User: I have two sequences.
Target, a bacterial DUF433 domain-containing protein: MEEMKTNRDDYGPAVATQYAYIAQADGVRGGHAIIAGTRIGVHDVIGLLQNGETVDSVVTQSFPNLTRAQVYECLAYYEDHRGEIDVLVARQMSRETV
Starting design, an 84-residue minibinder: DEEREIKKLLLRILNDEEPDPKEIDELLERVAEAITSGGKGKGIKFIISLLRDLLSDDPELYEKFKSNTGGEVDELLEAIERNQ

In silico complex, binder last:
């Protein structure tokens, strides 16, 4: 009959945080997506992976302060923001801007 | 091994470690040598381009490099652009 829907008043919006580990900060990497608390751009991680590294080598050698979850979140971000990240990787790898 | 040493120094800076003056000098010296010796492998070009990108997009970090090396950082950035 009647159900208890107390959460209509008690809960904030069902806004998922976009990403647990990804942030943007003014003055850091030009405001591009980074791993929070670092200068490591999502496009740095994607570029390393595209340049022959593995998730394993990233977290054991390149960025040992990162977890696999953070690296996988960079990959998830990339899947949703391919155009943005592809431009940044291309700019980093060449003189051309896109 | 030149690539590995450059990468090691650069990645410490990316991990939000405070760059010390000797590390800044060593990084720039190694990058300059890599450019001069014609280090054109994809790995070395990526790492050099990452340094350019970082200094272009982080004014506070760029100022630390500039204050430590004076005009050498600007000369290196120009050399990177010419060797593309």
């Amino acid at each position: 009959m009647e159900e208890m829907k107390t959460n209509r008043d008690d809960y904030g919006p069902a806004v998922a945080t976009q990403y647990a580990y990804i942030a943007q900060a003014d003055g850091v990497r030009g405001g591009h997506a980074i791993i929070a608390g670092t200068r490591i751009g999502v496009h740095d991680v994607i570029g390393l992976l595209q340049n022959g590294e593995t998730v394993d080598s990233v977290v054991t050698q390149s960025f040992p302060n990162l977890t696999r979850a953070q690296v996988y979140e960079c990959l998830a971000y990339y899947e949703d923001h391919r155009g943005e990240i592809d431009v940044l990787v291309a700019r980093q790898m060449s003189r051309e801007t896109v | 091994d030149e690539e590995r040493e450059i990468k090691k120094l650069l990645l410490r800076i990316l991990n939000d470690e405070e760059p010390d003056p000797k590390e800044i000098d060593e990084l720039l010296e190694r990058v300059a040598e890599a450019i001069t010796s014609g280090g054109k492998g994809k790995g070395i070009k990526f790492i050099i381009s990452l340094l350019r990108d970082l200094l272009s997009d982080d004014p506070e970090l760029y100022e630390k490099f500039k204050s430590n090396t004076g005009g050498e950082v600007d000369e290196l950035l120009e050399a990177i652009e010419r060797n593309q």
Where does the binder sit, and what holds it there?

Reply: In the model, binder helices 1 and 3 do most of the work. From helix 1, Leu11 and Leu14 rest against target Phe63, and Leu14 also pairs backbone to backbone with target Arg39. From helix 3, Phe46 covers target Leu48 and Met93, while Asp53 forms a salt bridge with target Arg29 and hydrogen bonds to target His43 and Gln92. Next to that helix, Asp58 forms a salt bridge with target Arg39. So the site mixes oily patches with several arginines.

User: How far can I trust this?

Reply: The structures are computed, and so are the outcomes: each verdict condenses how a structure prediction model sees the interface, and none comes from the lab.

User: First candidate: p.Glu18Met, in a loop. Is it worth pursuing for binding?

Reply: Yes, it is predicted to bind better, and it becomes the best design so far. Glu18 has no steady target contact, and Met18 only grazes target Arg39. Elsewhere, binder Pro59 gains contact with target Gly27 and Leu61 loses Arg39. Those shifts are too small to explain the gain.

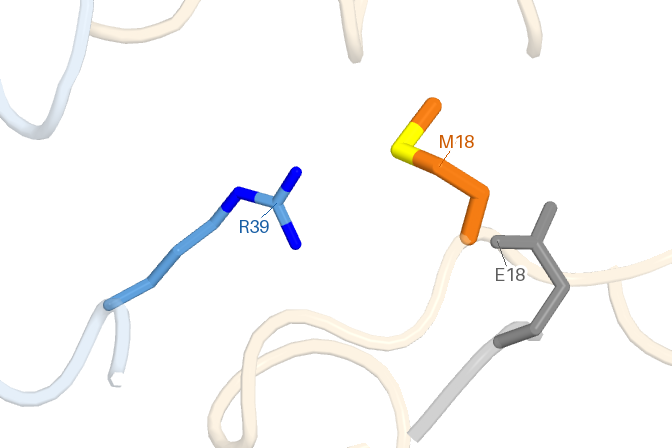
Binder p.Glu18Met beside target Arg39, with the old side chain gray, the new one orange and the target's residues blue. In every panel, a dashed line is a polar contact in that particular model; a bond that most other predictions lack is treated as absent in the text.

User: On that background, take p.Leu14Phe, p.Phe46Leu, p.Asp58Asn and p.Ile80Met together. Would this candidate outcompete the best design so far?

Reply: No, it would plausibly lose, and by a wide predicted margin. The model finds no placement it trusts, so the new contacts can't be read. At stake are Leu14's contacts with target Arg39, Ile40 and Phe63, Phe46's with Asp44, Leu48 and Met93, and Asp58's salt bridge with Arg39. Asn58 is uncharged and can't replace that salt bridge, which may be part of the cost, but the four mutations aren't separated.

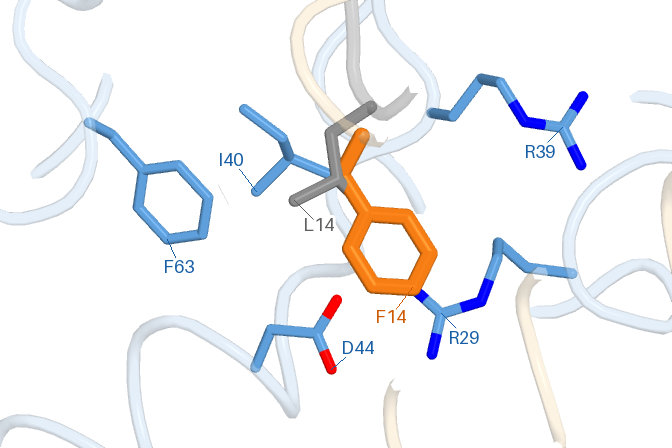
Binder p.Leu14Phe with target Arg29, Arg39, Ile40, Asp44 and Phe63.

User: Next, p.Leu14Met, p.Asn15Gly and p.Ile80Leu. Gain, loss or neutral?

Reply: Loss, by prediction. Met14 keeps its backbone pairing with target Arg39 but no longer reaches Phe63. Asn15 had a hydrogen bond to target Asn65; Gly15 has no side chain to make one, a likely part of the loss. Binder Asp16 also drops its salt bridge with Arg39. Residue 80, near target Glu96, has little contact either way.

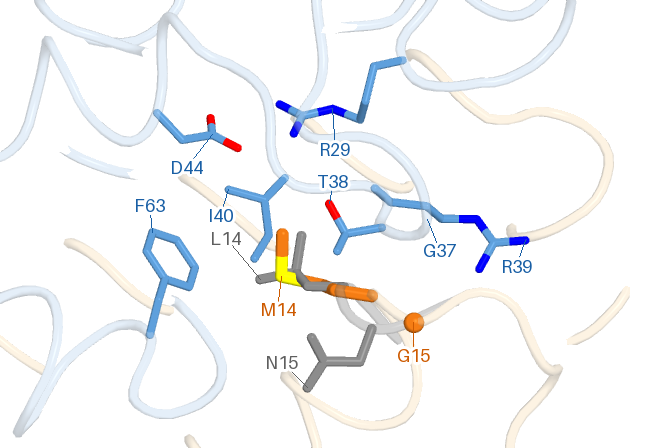
Binder p.Leu14Met and p.Asn15Gly with target Arg29, Gly37, Thr38, Arg39, Ile40, Asp44 and Phe63.

User: Now p.Phe46Met alone, still on the Met18 design. Is it worth pursuing?

Reply: No, it is predicted to bind worse. Phe46 touches target Asp44, Leu48 and Met93; Met46 keeps only Leu48. Binder Asp57 also loses contact with target Gly30. With this as the only mutation, the thinner contact at 46 is a reasonable explanation, at least on this background.

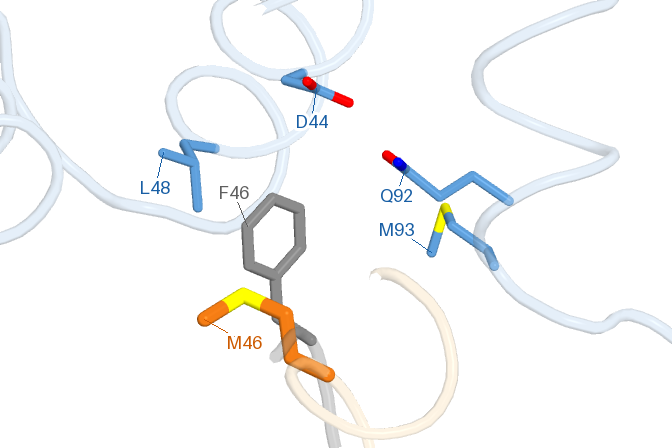
Binder p.Phe46Met with target Asp44, Leu48, Gln92 and Met93.

User: And p.Leu50Lys with p.Ile80His and p.Gln84Tyr: would that outcompete the best design so far?

Reply: Plausibly not; it is predicted to do far worse, without a trustworthy placement. Leu50 lies in helix 3, lightly touching target Arg29, Asp44, Phe63 and Gln92, and Gln84 rests on target Glu96. A charged lysine is a poor match for oily Phe63, which may contribute, though the mutations can't be told apart.

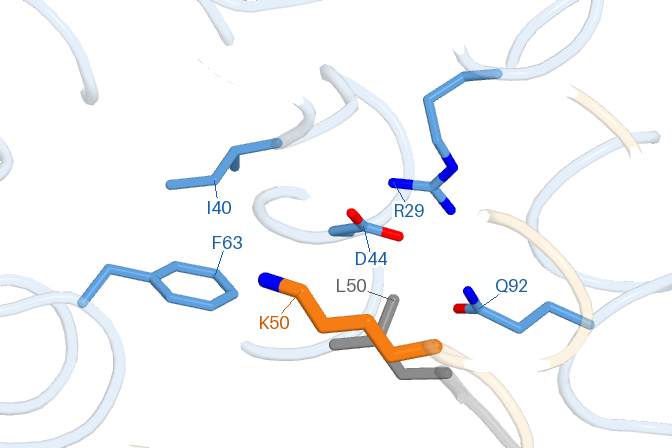
Binder p.Leu50Lys, laid onto the earlier design's pose, with target Arg29, Ile40, Asp44, Phe63 and Gln92.

User: How would you label p.Ser56Glu, a single mutation in helix 3?

Reply: Neutral: predicted binding is about the same, so the best design so far stays. Ser56 has no steady target contact, whereas Glu56 forms a salt bridge with target Arg95. Opposite charges explain the new contact, but not why it brings no predicted benefit.

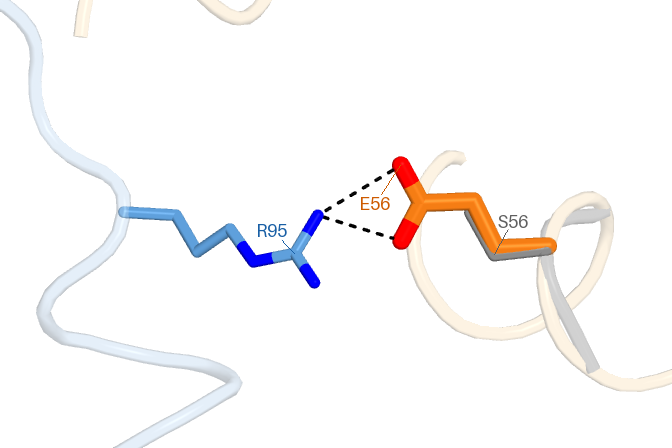
Binder p.Ser56Glu with target Arg95.

User: Then p.Met18Arg, p.Ser49Asp, p.Leu50Phe and p.Ile80Leu together. Worth pursuing for binding?

Reply: No, it is predicted to bind far worse, and again the model can't settle the pose. Before the change, Ser49 sits on target Gln92 and Leu50 lightly touches four target residues, Phe63 among them. Phe50 is bulkier than leucine and may crowd that spot, but nothing here isolates it from the other three.

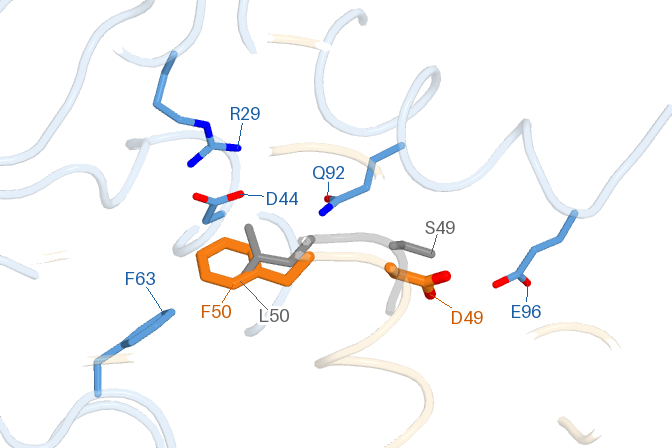
Binder p.Leu50Phe and p.Ser49Asp with target Arg29, Asp44, Phe63, Gln92 and Glu96.

User: Would p.Asn15His, p.Leu50Val and p.Gln84His outcompete the best design so far?

Reply: Plausibly not; the two look evenly matched in the predictions. His15 gives up the hydrogen bond to target Asn65 but still touches it and adds Ile40. Val50 rests on target Asp44. His84 moves from target Glu96 to Arg95, with a backbone hydrogen bond. The gains and losses may simply offset each other.

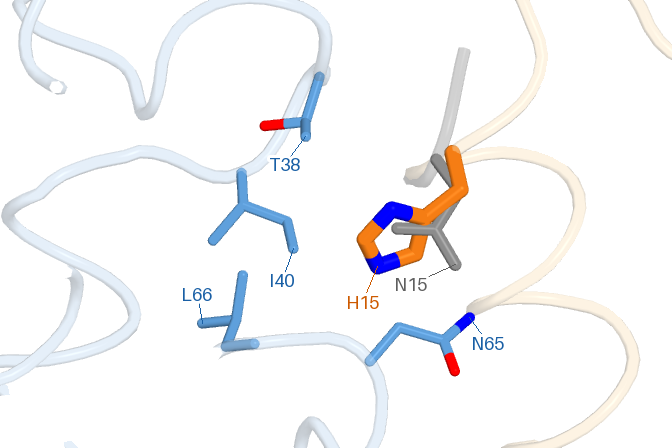
Binder p.Asn15His with target Thr38, Ile40, Asn65 and Leu66.

User: Label this one: p.Lys7Thr, p.Ser49Gln, p.Asp57Gln and p.Ile80Lys.

Reply: Loss, and a large one by prediction, with no reliable pose. Asp57, near the end of helix 3, has a salt bridge with target Arg91, contact with Arg29 and a backbone pairing with Gly30. Uncharged Gln57 can't keep the salt bridge, but with Lys7, Ser49 and Ile80 changed as well, the blame can't be assigned.

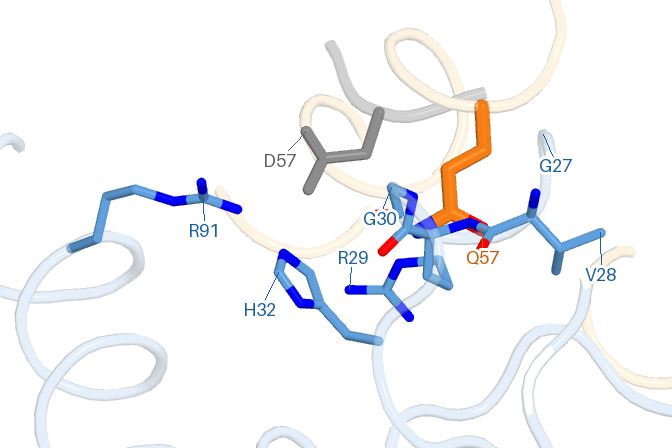
Binder p.Asp57Gln, laid onto the earlier design's pose, with target Gly27, Val28, Arg29, Gly30, His32 and Arg91.

User: What about p.Asp53Glu, p.Asp57Ala and p.Glu81Gln? Is that worth pursuing?

Reply: No, it is predicted to bind far worse, and its contacts can't be read with confidence. Asp53 bridges target Arg29 and Arg91 and hydrogen bonds to His43 and Gln92, despite sitting near like-charged Asp44. Glu53 keeps the charge on a longer side chain, which may fit less well; Ala57 loses its charge altogether. Which mutation matters most is unresolved.

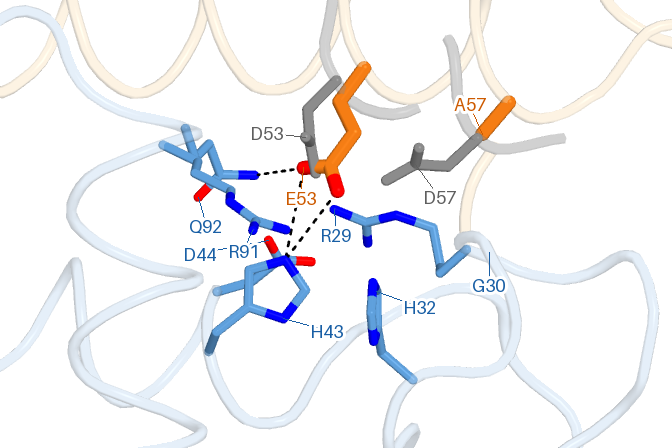
Binder p.Asp53Glu and p.Asp57Ala with target Arg29, Gly30, His32, His43, Asp44, Arg91 and Gln92.

User: Would p.Leu50Met, on its own, outcompete the best design so far?

Reply: No, plausibly it would lose. Met50 makes fuller contact with target Asp44 and Phe63 than Leu50 does, and binder Phe46 gains Gly47. The contacts look better while the prediction is worse, so they don't explain this result.

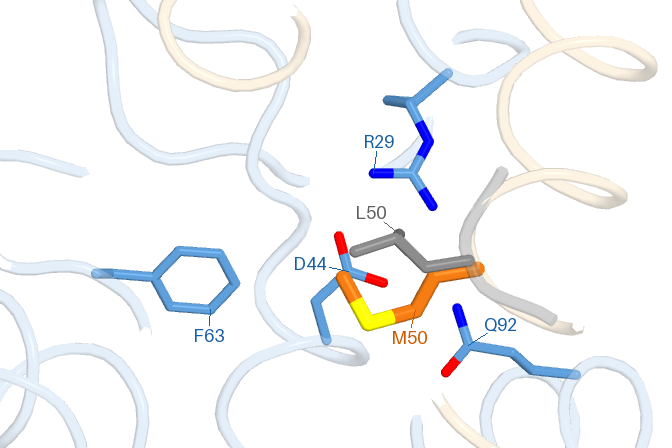
Binder p.Leu50Met with target Arg29, Asp44, Phe63 and Gln92.

User: Gain, loss or neutral for p.Leu14Met, p.Ser49Asn and p.Ile80Leu?

Reply: Loss, by prediction. Met14 keeps its backbone pairing with target Arg39 and its contacts with Ile40 and Phe63, but covers Arg39 less. Asn49 touches target Gln92 more lightly than Ser49. This slight thinning may contribute, though the three mutations come as a set.

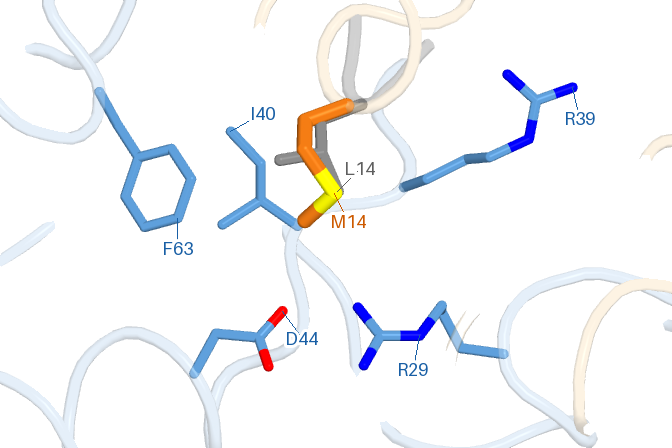
Binder p.Leu14Met with target Arg29, Arg39, Ile40, Asp44 and Phe63.

User: Still on the Met18 design, combine p.Leu14Met, p.Ile24Val, p.Phe46Met and p.Ser49Asn. Worth pursuing?

Reply: Yes, it is predicted to bind better, and it becomes the best design so far. Met14 holds target Arg39, Ile40 and Phe63. Met46 now reaches Gly47, Leu48, Asn51 and Met93, and Asn49 hydrogen bonds to Met93's backbone. Binder Lys7 gains a salt bridge with target Glu53 and a hydrogen bond to Ser62. Some helix 1 contacts go, including Leu11 with Phe63 and Asn15's hydrogen bond to Asn65. The added polar and charged contacts may outweigh them, but the credit belongs to the set; Val24 has no steady target contact.

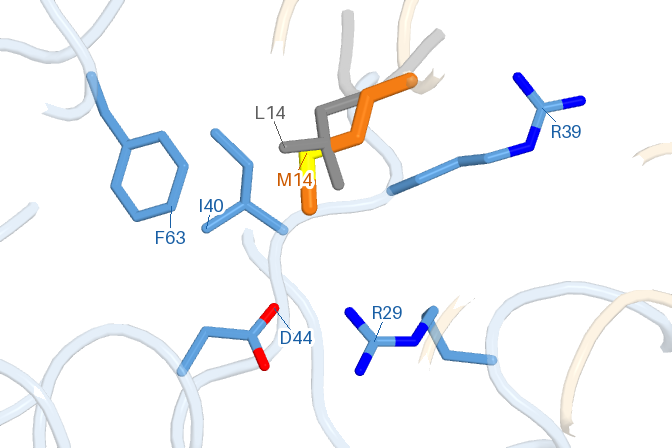
Binder p.Leu14Met, within the four-mutation set, with target Arg29, Arg39, Ile40, Asp44 and Phe63.

User: From there, would p.Leu11Asn, p.Lys45Asp, p.Asp53Glu and p.Leu54Ile outcompete it?

Reply: No, plausibly it would lose. Asn11 trades contact with target Pro64 for a hydrogen bond to Ser62's backbone. Binder Glu53 bridges target Arg29 and Arg91 but no longer covers Gln92, and Ile54 loses Arg39. Binder Lys7 also loses its salt bridge with target Glu53, a plausible cost because opposite charges are separated. No single mutation can be blamed.

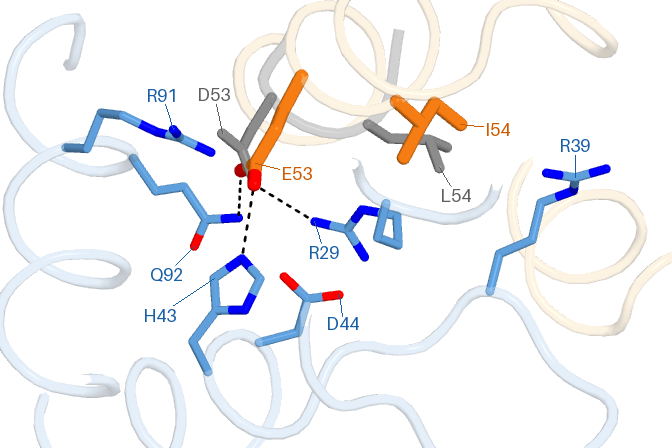
Binder p.Asp53Glu and p.Leu54Ile with target Arg29, Arg39, His43, Asp44, Arg91 and Gln92.

User: Label p.Met14Tyr, p.Asn49Trp, p.Leu50Tyr and p.Leu54Tyr.

Reply: Loss, a large one by prediction, with no dependable pose. The four residues being replaced touch target Arg39, Ile40 and Phe63 (Met14), Met93 (Asn49), Asp44 and Gln92 (Leu50), and Arg29 and Arg39 (Leu54). Four bulky aromatic side chains may be too much for a closely fitted surface, though their separate effects are unknown.

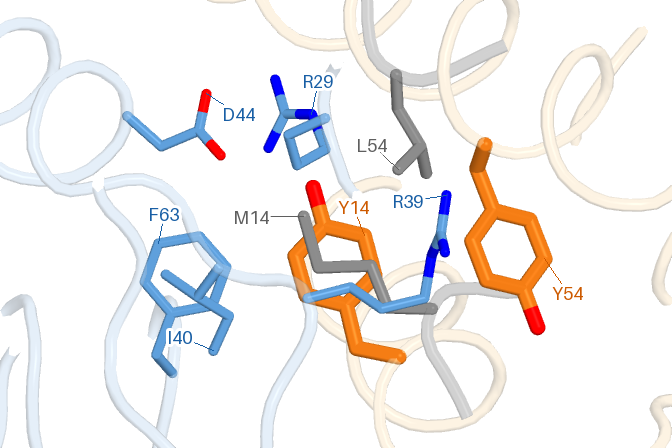
Binder p.Met14Tyr and p.Leu54Tyr with target Arg29, Arg39, Ile40, Asp44 and Phe63.

User: Next, p.Gly43Arg, p.Asp57Thr and p.Ser67Lys. Is this candidate worth pursuing?

Reply: Yes, it is predicted to bind better and becomes the best design so far. Gly43 touches nothing steadily; Arg43 forms a salt bridge with target Glu53 and hydrogen bonds to Asn51's backbone. Thr57 gives up Asp57's salt bridge with target Arg29, but hydrogen bonds to Arg29 and pairs through its backbone with Arg29 and Gly30. Binder Arg52 gains hydrogen bonds to the backbones of Gln92 and Ser94. Arg43's charge match is a likely contributor, not a proven one. Lys67 has no steady contact.

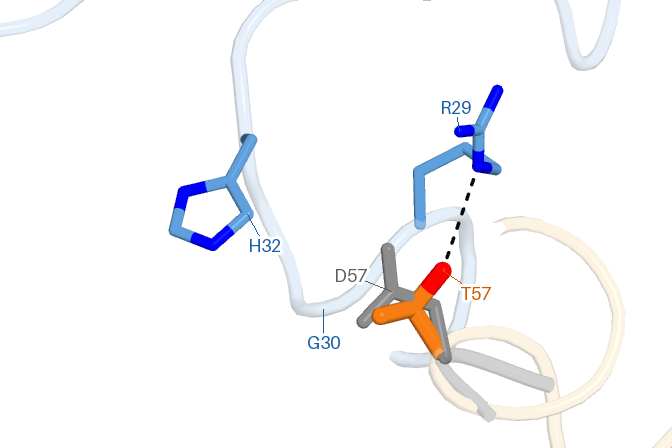
Binder p.Asp57Thr with target Arg29, Gly30 and His32.

User: On that design, would p.Ile13Leu, p.Leu50Met and p.Gln84Asn outcompete it?

Reply: No, plausibly it would lose. Leu13 only brushes target Arg39, Met50 adds Leu48 to its contacts with Asp44 and Gln92, and Asn84 stays on Arg95. Binder Leu11 loses Pro64, which may cost some oily contact, but the contacts as a whole don't clearly explain the drop.

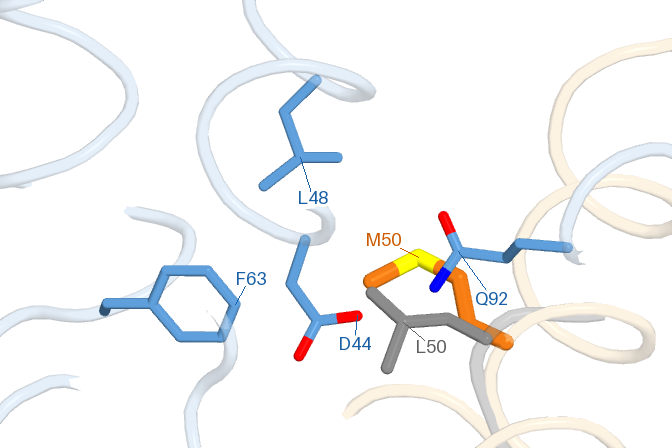
Binder p.Leu50Met with target Asp44, Leu48, Phe63 and Gln92.

User: So which design comes out on top?

Reply: The one with Arg43, Thr57 and Lys67 added to Met14, Met18, Val24, Met46 and Asn49. It is predicted to be far better than the start, with a confidently modelled interface.
Best design overall: DEEREIKKLLLRIMNDEMPDPKEVDELLERVAEAITSGGKGKRIKMIINLLRDLLSTDPELYEKFKKNTGGEVDELLEAIERNQ

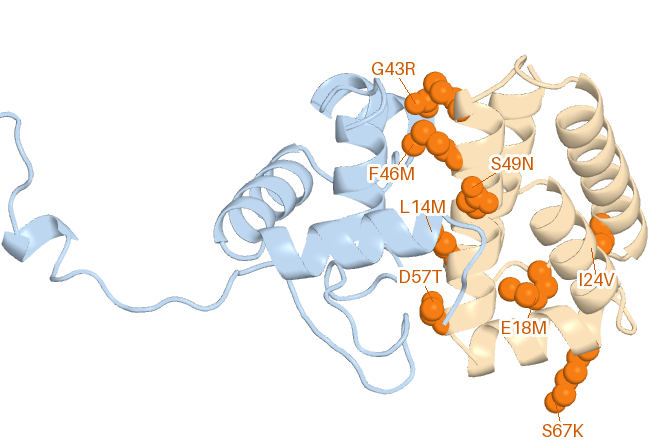
The whole modelled complex, target pale blue and binder pale orange, with side chains that differ from the start as orange spheres.

User: What does this target want from a binder?

Reply: The predictions favor charge matched to charge around a compact oily core. Acids suit the target's arginines: Asp53 for Arg29, and Asp16 and Asp58 for Arg39. Keep Asp53, since both sets containing Glu53 lose. Basic Lys7 and Arg43 suit target Glu53.

For the core, position 14 wants a flexible, oily side chain over Ile40 and Phe63. Leucine and methionine both appear in leading designs, while the sets with phenylalanine or tyrosine do far worse. Position 46 depends on its surroundings: methionine loses alone but belongs to a winning set. Leucine is the safest choice at 50, where methionine loses alone and the sets with lysine, phenylalanine or tyrosine fare far worse; valine came out even in its set.

At 57, backbone pairing with Gly30 seems worth preserving. Threonine works in its winning set, so a negative charge isn't essential there, though the glutamine and alanine sets fail. Asn49 can reach Met93's backbone, but it also appears in a losing set.

Avoid crowding the core with aromatics, putting charge at 50, or counting contacts as proof: Glu56 gains a salt bridge for no predicted benefit, and Met50 gains contact yet loses. Where mutations came together, treat these lessons as leads to test one at a time.